The target is a peptidoglycan binding protein from Alphaproteobacteria: MNTFESALAFVLQKEGGPAITDDPRDPGGLTRWGISKRAYPDLDIRNLTRDQAAAIYRRDYWDWAGCGNLPAGVALFHFDTAVNQGAGTAAKFLQLAAGVEADGKIGPKTLAAVQRARSADLLVEYAARRADHYGRLPHFPTYGLGWMRRLAACLALAITA

The starting design is a 63-residue minibinder: MTRREEARRELEEARELIRRIPPTPSTPSPFRRIFLALSRMAANQGDYDYAREIYREAEEYRR

The two are predicted to dock like this:
Amino acid sequence: MNTFESALAFVLQKEGGPAITDDPRDPGGLTRWGISKRAYPDLDIRNLTRDQAAAIYRRDYWDWAGCGNLPAGVALFHFDTAVNQGAGTAAKFLQLAAGVEADGKIGPKTLAAVQRARSADLLVEYAARRADHYGRLPHFPTYGLGWMRRLAACLALAITA
Amino acid sequence: MTRREEARRELEEARELIRRIPPTPSTPSPFRRIFLALSRMAANQGDYDYAREIYREAEEYRR
Repeated sequence: MNTFESALAFVLQKEGGPAITDDPRDPGGLTRWGISKRAYPDLDIRNLTRDQAAAIYRRDYWDWAGCGNLPAGVALFHFDTAVNQGAGTAAKFLQLAAGVEADGKIGPKTLAAVQRARSADLLVEYAARRADHYGRLPHFPTYGLGWMRRLAACLALAITA
Repeated sequence: MTRREEARRELEEARELIRRIPPTPSTPSPFRRIFLALSRMAANQGDYDYAREIYREAEEYRR
């Protein structure tokens, strides 16, 4: 299984897989595979297949967040972070972990720093930055358990990638 | 099982996943910061004895 497929499998499981939800409290509305009707109003969410979801995740998260240019384990953790917290925030965590300017744009300077780092060291520092961020969010008391469980599971998987 | 007992079980799973990662030589230790976040989570659940236990684990990475 290639790096994108491994990362996608993890994310889809954490996003509820094929289960369809339409929680009135969720601003996204009708959701399957973690893909919401609000974000994709022209999609038939109820009939969305795994392959269609995969294409959306590759284009709008994996490619958009620049995961293809990262070492395998870093790409997996970065992808999950981008899905969970947004690509800009994820890029800043990666940059802080790599010791470069955290401008949210993964350019040549950021990529060079990532390639010089030992991936295991970079990953644990990245995870610490992600955890620090969660602790500062006002909803941490309510949602932090789920966020920390996902972080731990993703980091453990990424380290062995 | 109570909500607190369920939350403690879930936090223990997260702690175990992190413990399996080989320590890295870095200063300050990123593992300490991750365990401190787990400790805060236990405290947010009102489980202060457990929060202190996790805090002591986090402090092992200070050394």

The site is a largely helical surface. Its nonpolar side chains include Val124, Phe140, Leu145, Met148, Leu155, Ile159 and several alanines, and among them lie the charged Asp121, Glu125, Arg129, Asp132 and Arg149. The binder meets this surface with two helices and the loop between them. Every residue numbered above 63 belongs to the target.

All structures and binding effects here are computed estimates that experiments would have to confirm. Each round mutates the incumbent, the best design so far, and is compared with it.

## Round 1: Ser26

Consider serine 26 to glycine, which is predicted to worsen binding. Neither residue makes a lasting target contact from this loop position, so contacts do not explain the loss. Glycine may make the loop more flexible and costlier to order. The starting design remains the incumbent.

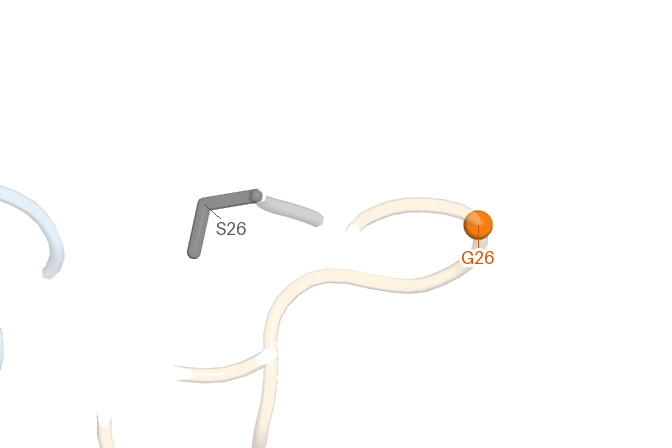
Serine 26 to glycine, with the old binder laid onto the new pose; old side chains are gray, new ones orange and target residues blue, though none is close enough to draw here. Throughout, dashed lines are the polar contacts of just the one model drawn; only those that persist from model to model count as bonds in the text.

## Round 2: Ile21 and Ala37

With isoleucine 21 to phenylalanine and alanine 37 to glycine, predicted binding deteriorates sharply. In the incumbent, loop residue Ile21 rests against target Leu155 and Ile159, and Ala37 in helix 2 meets Met148. The variant cannot be placed reliably. The ring may crowd its site, or glycine may destabilize the helix, but the effects cannot be separated.

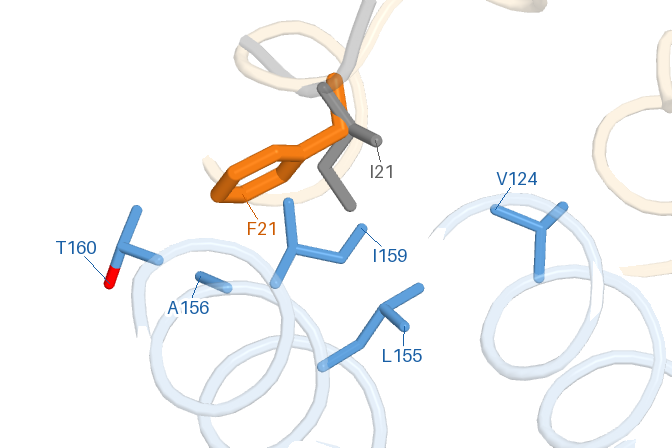
Isoleucine 21 to phenylalanine, with target Leu155, Ala156 and Ile159.

## Round 3: Thr27

Changing threonine 27 to serine is expected to give a stronger binder. Neither residue holds a steady target contact from the start of helix 2. Binder Arg33 gains packing against target Asp132, so removing the methyl group may let the helix settle differently. This variant becomes the incumbent.

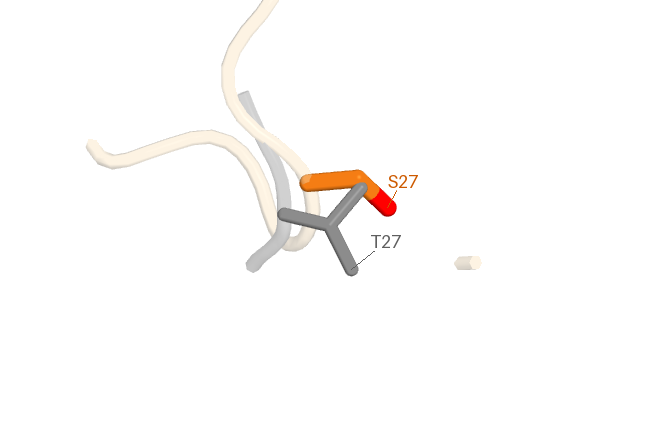
Threonine 27 to serine, with no target residue near enough to draw.

## Round 4: Glu10 and Ile34

For glutamate 10 to asparagine with isoleucine 34 to alanine, the computed verdict is strongly detrimental. Glu10 in helix 1 lies against target Leu145 and forms a salt bridge with Arg149, while Ile34 in helix 2 covers Ala127 and Ala128. The variant gives up both a charge and nonpolar bulk, and its position on the target is uncertain. This round alone cannot apportion the loss.

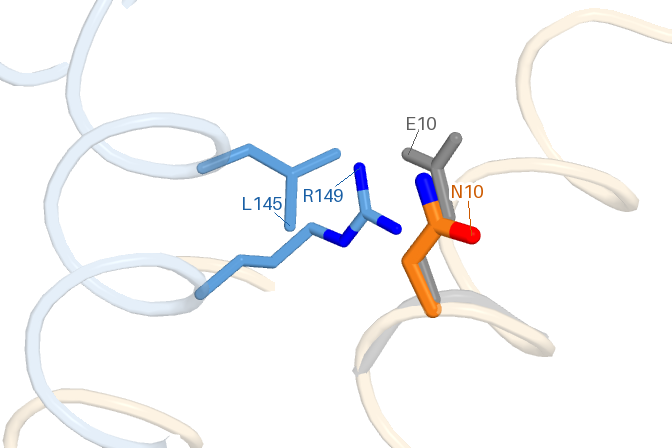
Glutamate 10 to asparagine, laid onto the earlier pose, with target Leu145 and Arg149.

## Round 5: Met41

Take methionine 41 to glutamate, which greatly worsens modelled binding. Met41 in helix 2 sits against target Phe140, Gly144 and Leu145. Glutamate keeps these neighbours and adds a hydrogen bond to the Leu145 backbone. That bond probably cannot repay the cost of stripping water from a carboxylate in a nonpolar patch.

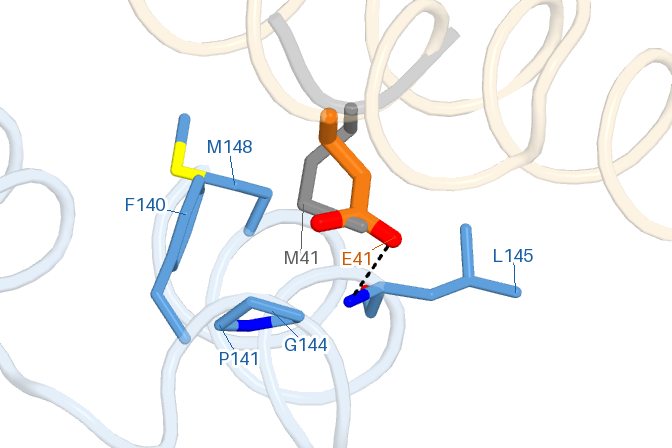
Methionine 41 to glutamate, with target Phe140, Gly144 and Leu145.

## Round 6: Ala7

After alanine 7 to tyrosine, predicted binding is about unchanged. Alanine in helix 1 only grazes target Leu145, and the much larger tyrosine does no more, suggesting a position at the rim of the interface. Ala7 stays.

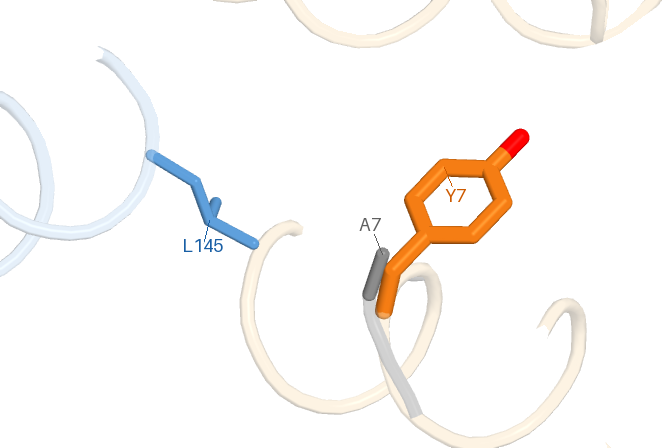
Alanine 7 to tyrosine, with target Leu145.

## Round 7: Leu38

Mutating leucine 38 to tyrosine is expected to leave a roughly equal binder. Both side chains reach from helix 2 to target Met148, and tyrosine adds a hydrogen bond to its backbone. Binder Ala14 and Ala37 gain packing, but the salt bridges from Glu13 to target Arg149 and from Arg33 to Glu125 disappear. Gains and losses may cancel, and Leu38 is retained.

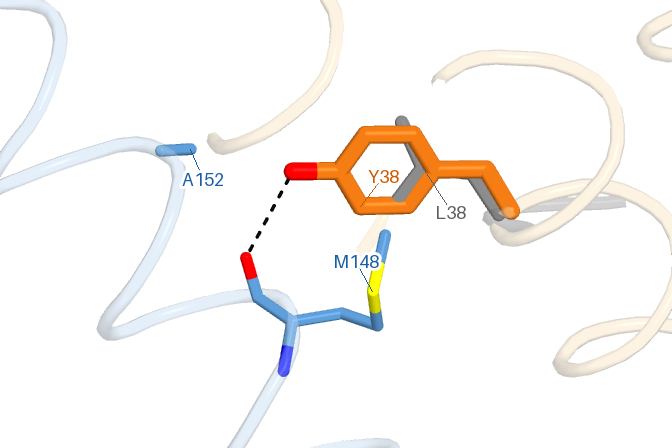
Leucine 38 to tyrosine, with target Met148 and Ala152.

## Round 8: Gln45

The prediction for glutamine 45 to lysine is unfavorable. Glutamine in helix 2 brushes target Pro141, whereas lysine lies against Leu145, and binder Arg33 loses its packing on Asp132. That loss, or a charge beside a nonpolar patch, may outweigh the new contact.

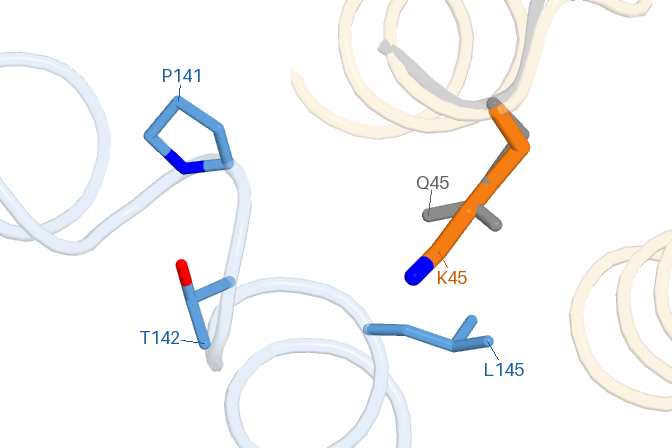
Glutamine 45 to lysine, with target Pro141, Thr142 and Leu145.

## Round 9: Ala7

Consider alanine 7 to phenylalanine, which leaves predicted binding about where it is. The ring turns a glancing contact with target Leu145 into real packing, and binder Ala14 now meets Arg149. Since neither aromatic residue helps, extra contact at this rim seems to be worth little. The incumbent stands.

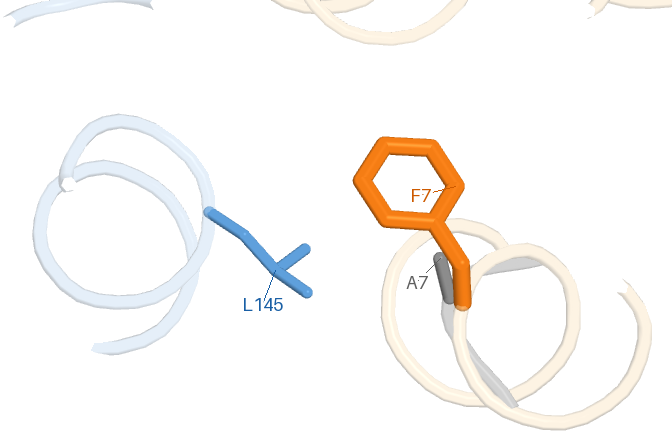
Alanine 7 to phenylalanine, with target Leu145.

## Round 10: Ile18

With isoleucine 18 to serine, computed binding falls far below the incumbent's. Ile18 in helix 1 covers target Ala152, and with serine no dependable arrangement of the complex emerges. A small polar side chain probably cannot fill the space over that alanine, and it may also weaken the binder's own core.

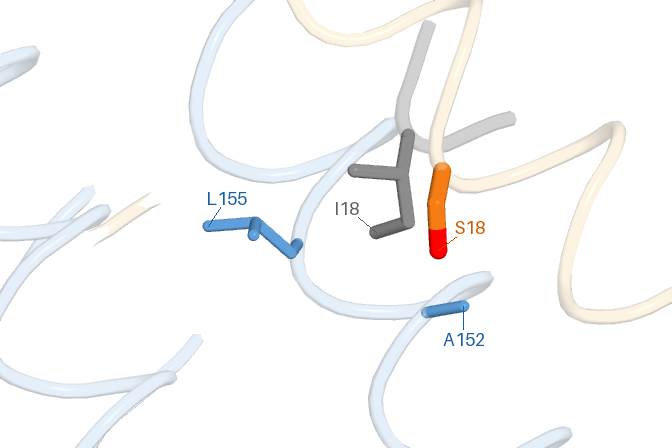
Isoleucine 18 to serine, with target Ala152 and Leu155.

## Round 11: Ile21 and Phe31

Combining isoleucine 21 to valine with phenylalanine 31 to tyrosine is predicted to give a much weaker binder. Valine still meets target Leu155 and Ile159, and the ring in helix 2 still meets Val124. Elsewhere, binder Thr24, Pro25 and Arg33 lose packing on Val124, Asp121 and Asp132 respectively. Conservative mutations can apparently disturb the wider fit, though either could be responsible here.

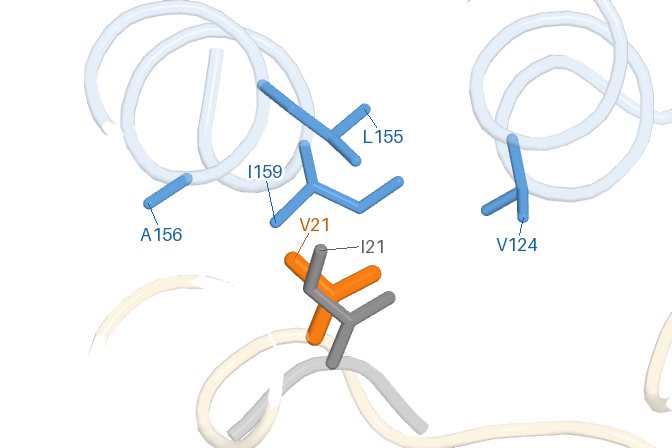
Isoleucine 21 to valine, with target Val124, Leu155 and Ile159.

## Round 12: Ile34

For isoleucine 34 to alanine alone, the computed verdict is severely detrimental. Isoleucine covers target Ala127 and Ala128, whereas the variant has no trustworthy placement. Where the target offers only methyl groups, the binder probably has to supply the bulk. This mutation could account for round 4, leaving the importance of Glu10 unresolved.

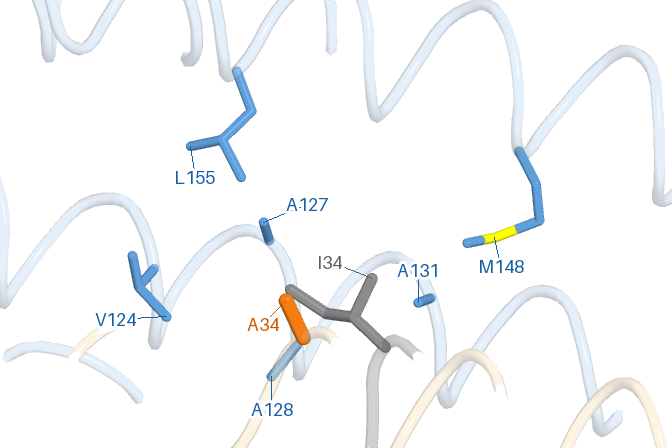
Isoleucine 34 to alanine, with target Ala127, Ala128 and their neighbours.

## Round 13: Phe31

Now take phenylalanine 31 to tyrosine alone, which greatly worsens predicted binding. The ring stays on target Val124, but binder Thr24 loses packing on Asp121 and Val124, and Glu13 loses its salt bridge to Arg149. The added hydroxyl may fit poorly in nonpolar surroundings. It could also explain round 11, so valine at position 21 cannot be judged.

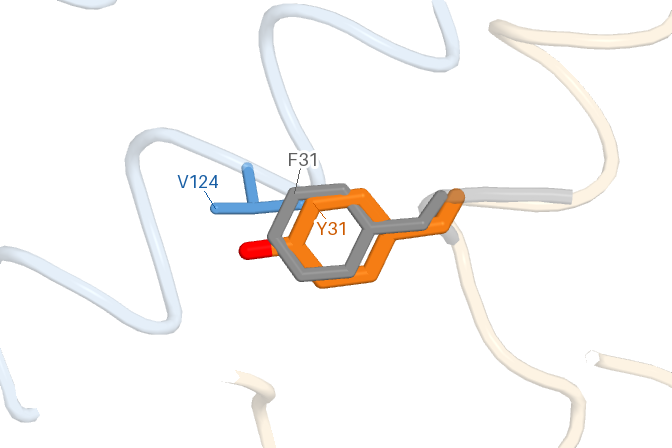
Phenylalanine 31 to tyrosine, with target Val124.

## Round 14: Pro30 and Met41

With proline 30 to tyrosine and methionine 41 to glycine, modelled binding deteriorates. Early in helix 2, tyrosine keeps proline's contacts with target Val124 and Glu125, reaches Ala128 and hydrogen bonds to Glu125. Glycine hardly reaches Phe140 and Leu145, which methionine covers, and other contacts rearrange. Emptying that patch plausibly outweighs any gain, but neither mutation is tested alone.

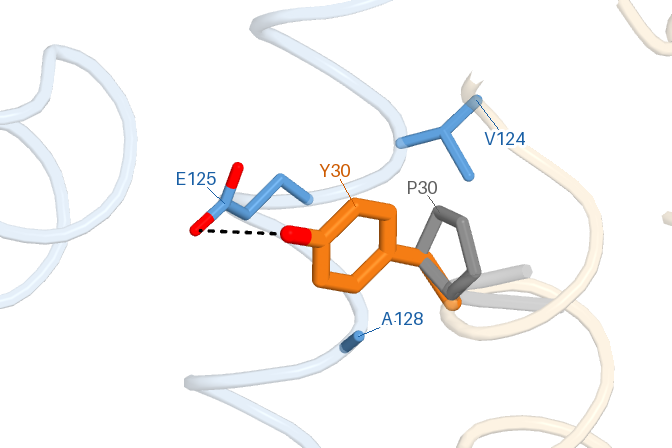
Proline 30 to tyrosine, with target Val124, Glu125 and Ala128.

## Round 15: Phe31 and Arg33

Pairing phenylalanine 31 to tyrosine with arginine 33 to methionine is expected to leave a far weaker binder. Tyrosine stays against target Val124. Methionine keeps arginine's packing on Ala128 and Asp132 and removes a positive charge near Arg129, but forfeits the salt bridges to Glu125 and Asp132. Because Tyr31 is very damaging alone, the value of those bridges remains unknown.

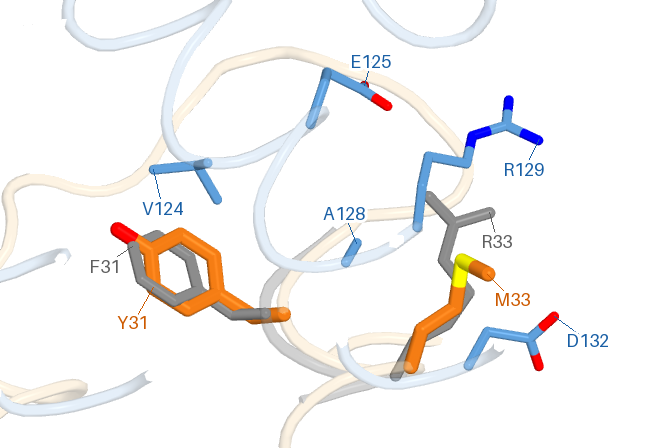
Arginine 33 to methionine and phenylalanine 31 to tyrosine, with target Val124, Glu125, Arg129 and Asp132.

## Round 16: Pro25 and Leu38

Proline 25 to lysine with leucine 38 to valine is computed to be detrimental. The loop proline rests on target Asp121, while lysine only skims Arg118 and Asp121. The shorter valine nearly loses touch with Met148. Binder Ser26 gains a hydrogen bond to target Glu125 as Arg33 loses its salt bridge there. Looser packing at either mutated position could explain the decline.

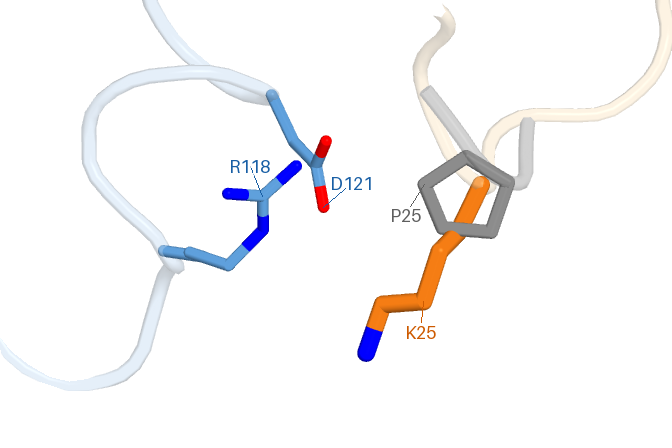
Proline 25 to lysine, with target Arg118 and Asp121.

## Round 17: Leu17 and Pro30

Consider leucine 17 to glutamate with proline 30 to lysine, which makes predicted binding much worse. Leu17 in helix 1 covers target Ala152, Ala153 and Ala156. Glutamate loses Ala156 but gains a salt bridge to Arg149 and a hydrogen bond to the Ala153 backbone. Lysine keeps proline's partners and forms a salt bridge with Glu125. Placing a charge over the alanines may cost more than these bonds return, although the pair cannot be disentangled.

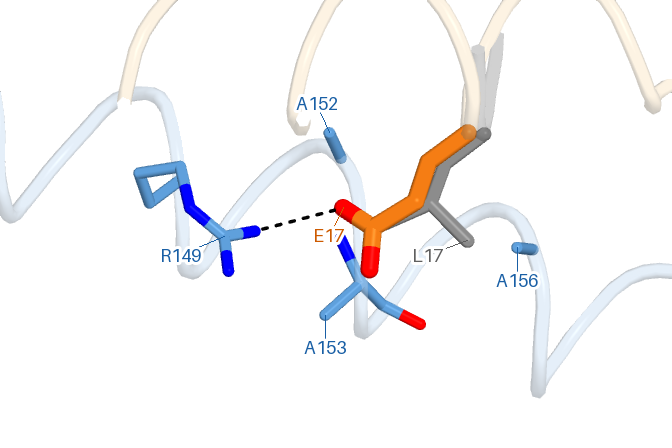
Leucine 17 to glutamate, with target Arg149, Ala152, Ala153 and Ala156.

## Round 18: Pro30 and Asn44

With proline 30 to glycine and asparagine 44 to histidine, predicted binding improves. Glycine touches target Val124 and Glu125 more lightly than proline does, while histidine in helix 2 keeps asparagine's contact with Pro141 and adds Phe140. Binder Thr24 and Ser26 now hydrogen bond to Asp121 and Ser27 meets Val124, though Thr24, Pro25 and Arg33 lose some packing. The benefit may come from a resettled loop, the histidine ring or both. This variant becomes the incumbent.

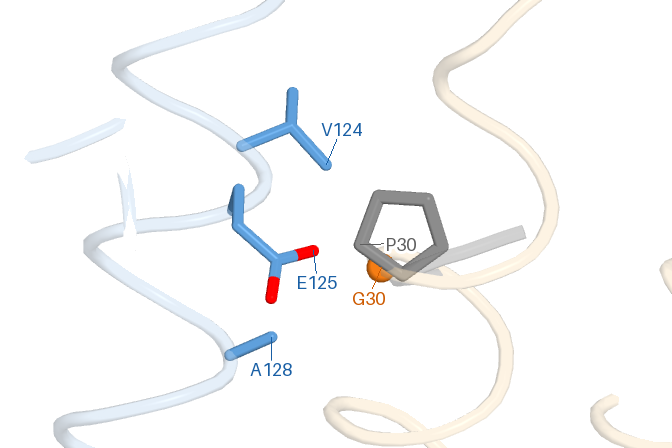
Proline 30 to glycine, with target Val124, Glu125 and Ala128.

## Round 19: Leu17

Changing leucine 17 to phenylalanine is expected to give a binder of similar strength. Both side chains cover target Ala152, Ala153 and Ala156, so this patch appears to accept either nonpolar shape. Leu17 stays.

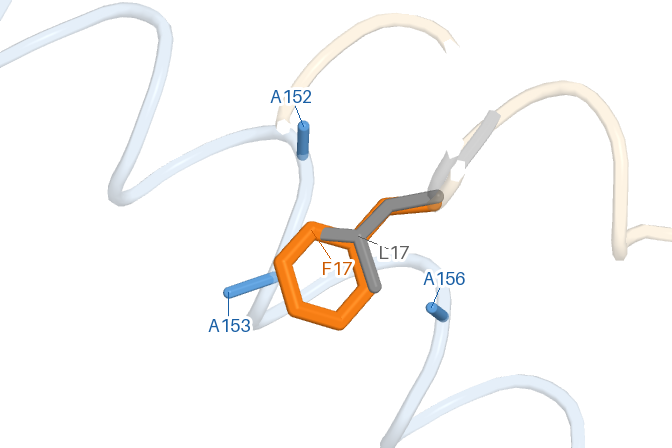
Leucine 17 to phenylalanine, with target Ala152, Ala153 and Ala156.

## What the target wants

The best design overall comes from round 18. It carries threonine 27 to serine, proline 30 to glycine and asparagine 44 to histidine. Its interface is modelled with confidence, and its predicted binding is far better than the starting design's.

Final sequence: MTRREEARRELEEARELIRRIPPTPSSPSGFRRIFLALSRMAAHQGDYDYAREIYREAEEYRR

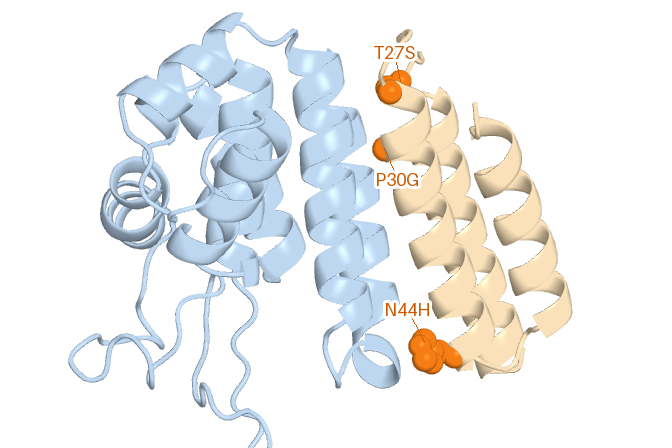
The final complex, with the target pale blue, the binder pale orange and side chains that differ from the start as orange spheres.

The predictions favor nonpolar side chains over the target's nonpolar surface. Single mutations make the clearest case for binder Ile18 on Ala152, Phe31 on Val124, Ile34 on Ala127 and Ala128, and Met41 against Phe140 and Leu145. Position 17 accepts leucine or phenylalanine, position 38 accepts leucine or tyrosine, and aromatic bulk at position 7 brings no clear benefit. Ile21 and the salt bridges from Glu10, Glu13 and Arg33 persist, though their individual contributions are not isolated.

The predictions also favor serine at binder position 27 and the pairing of Gly30 with His44, in a design whose loop hydrogen bonds to target Asp121. They argue against serine at 18, alanine at 34, a hydroxyl on the ring at 31, glutamate at 41, glycine at 26 and lysine at 45. Avoid trading nonpolar coverage for a new hydrogen bond or salt bridge, since such bonds do not by themselves signal stronger predicted binding on this surface.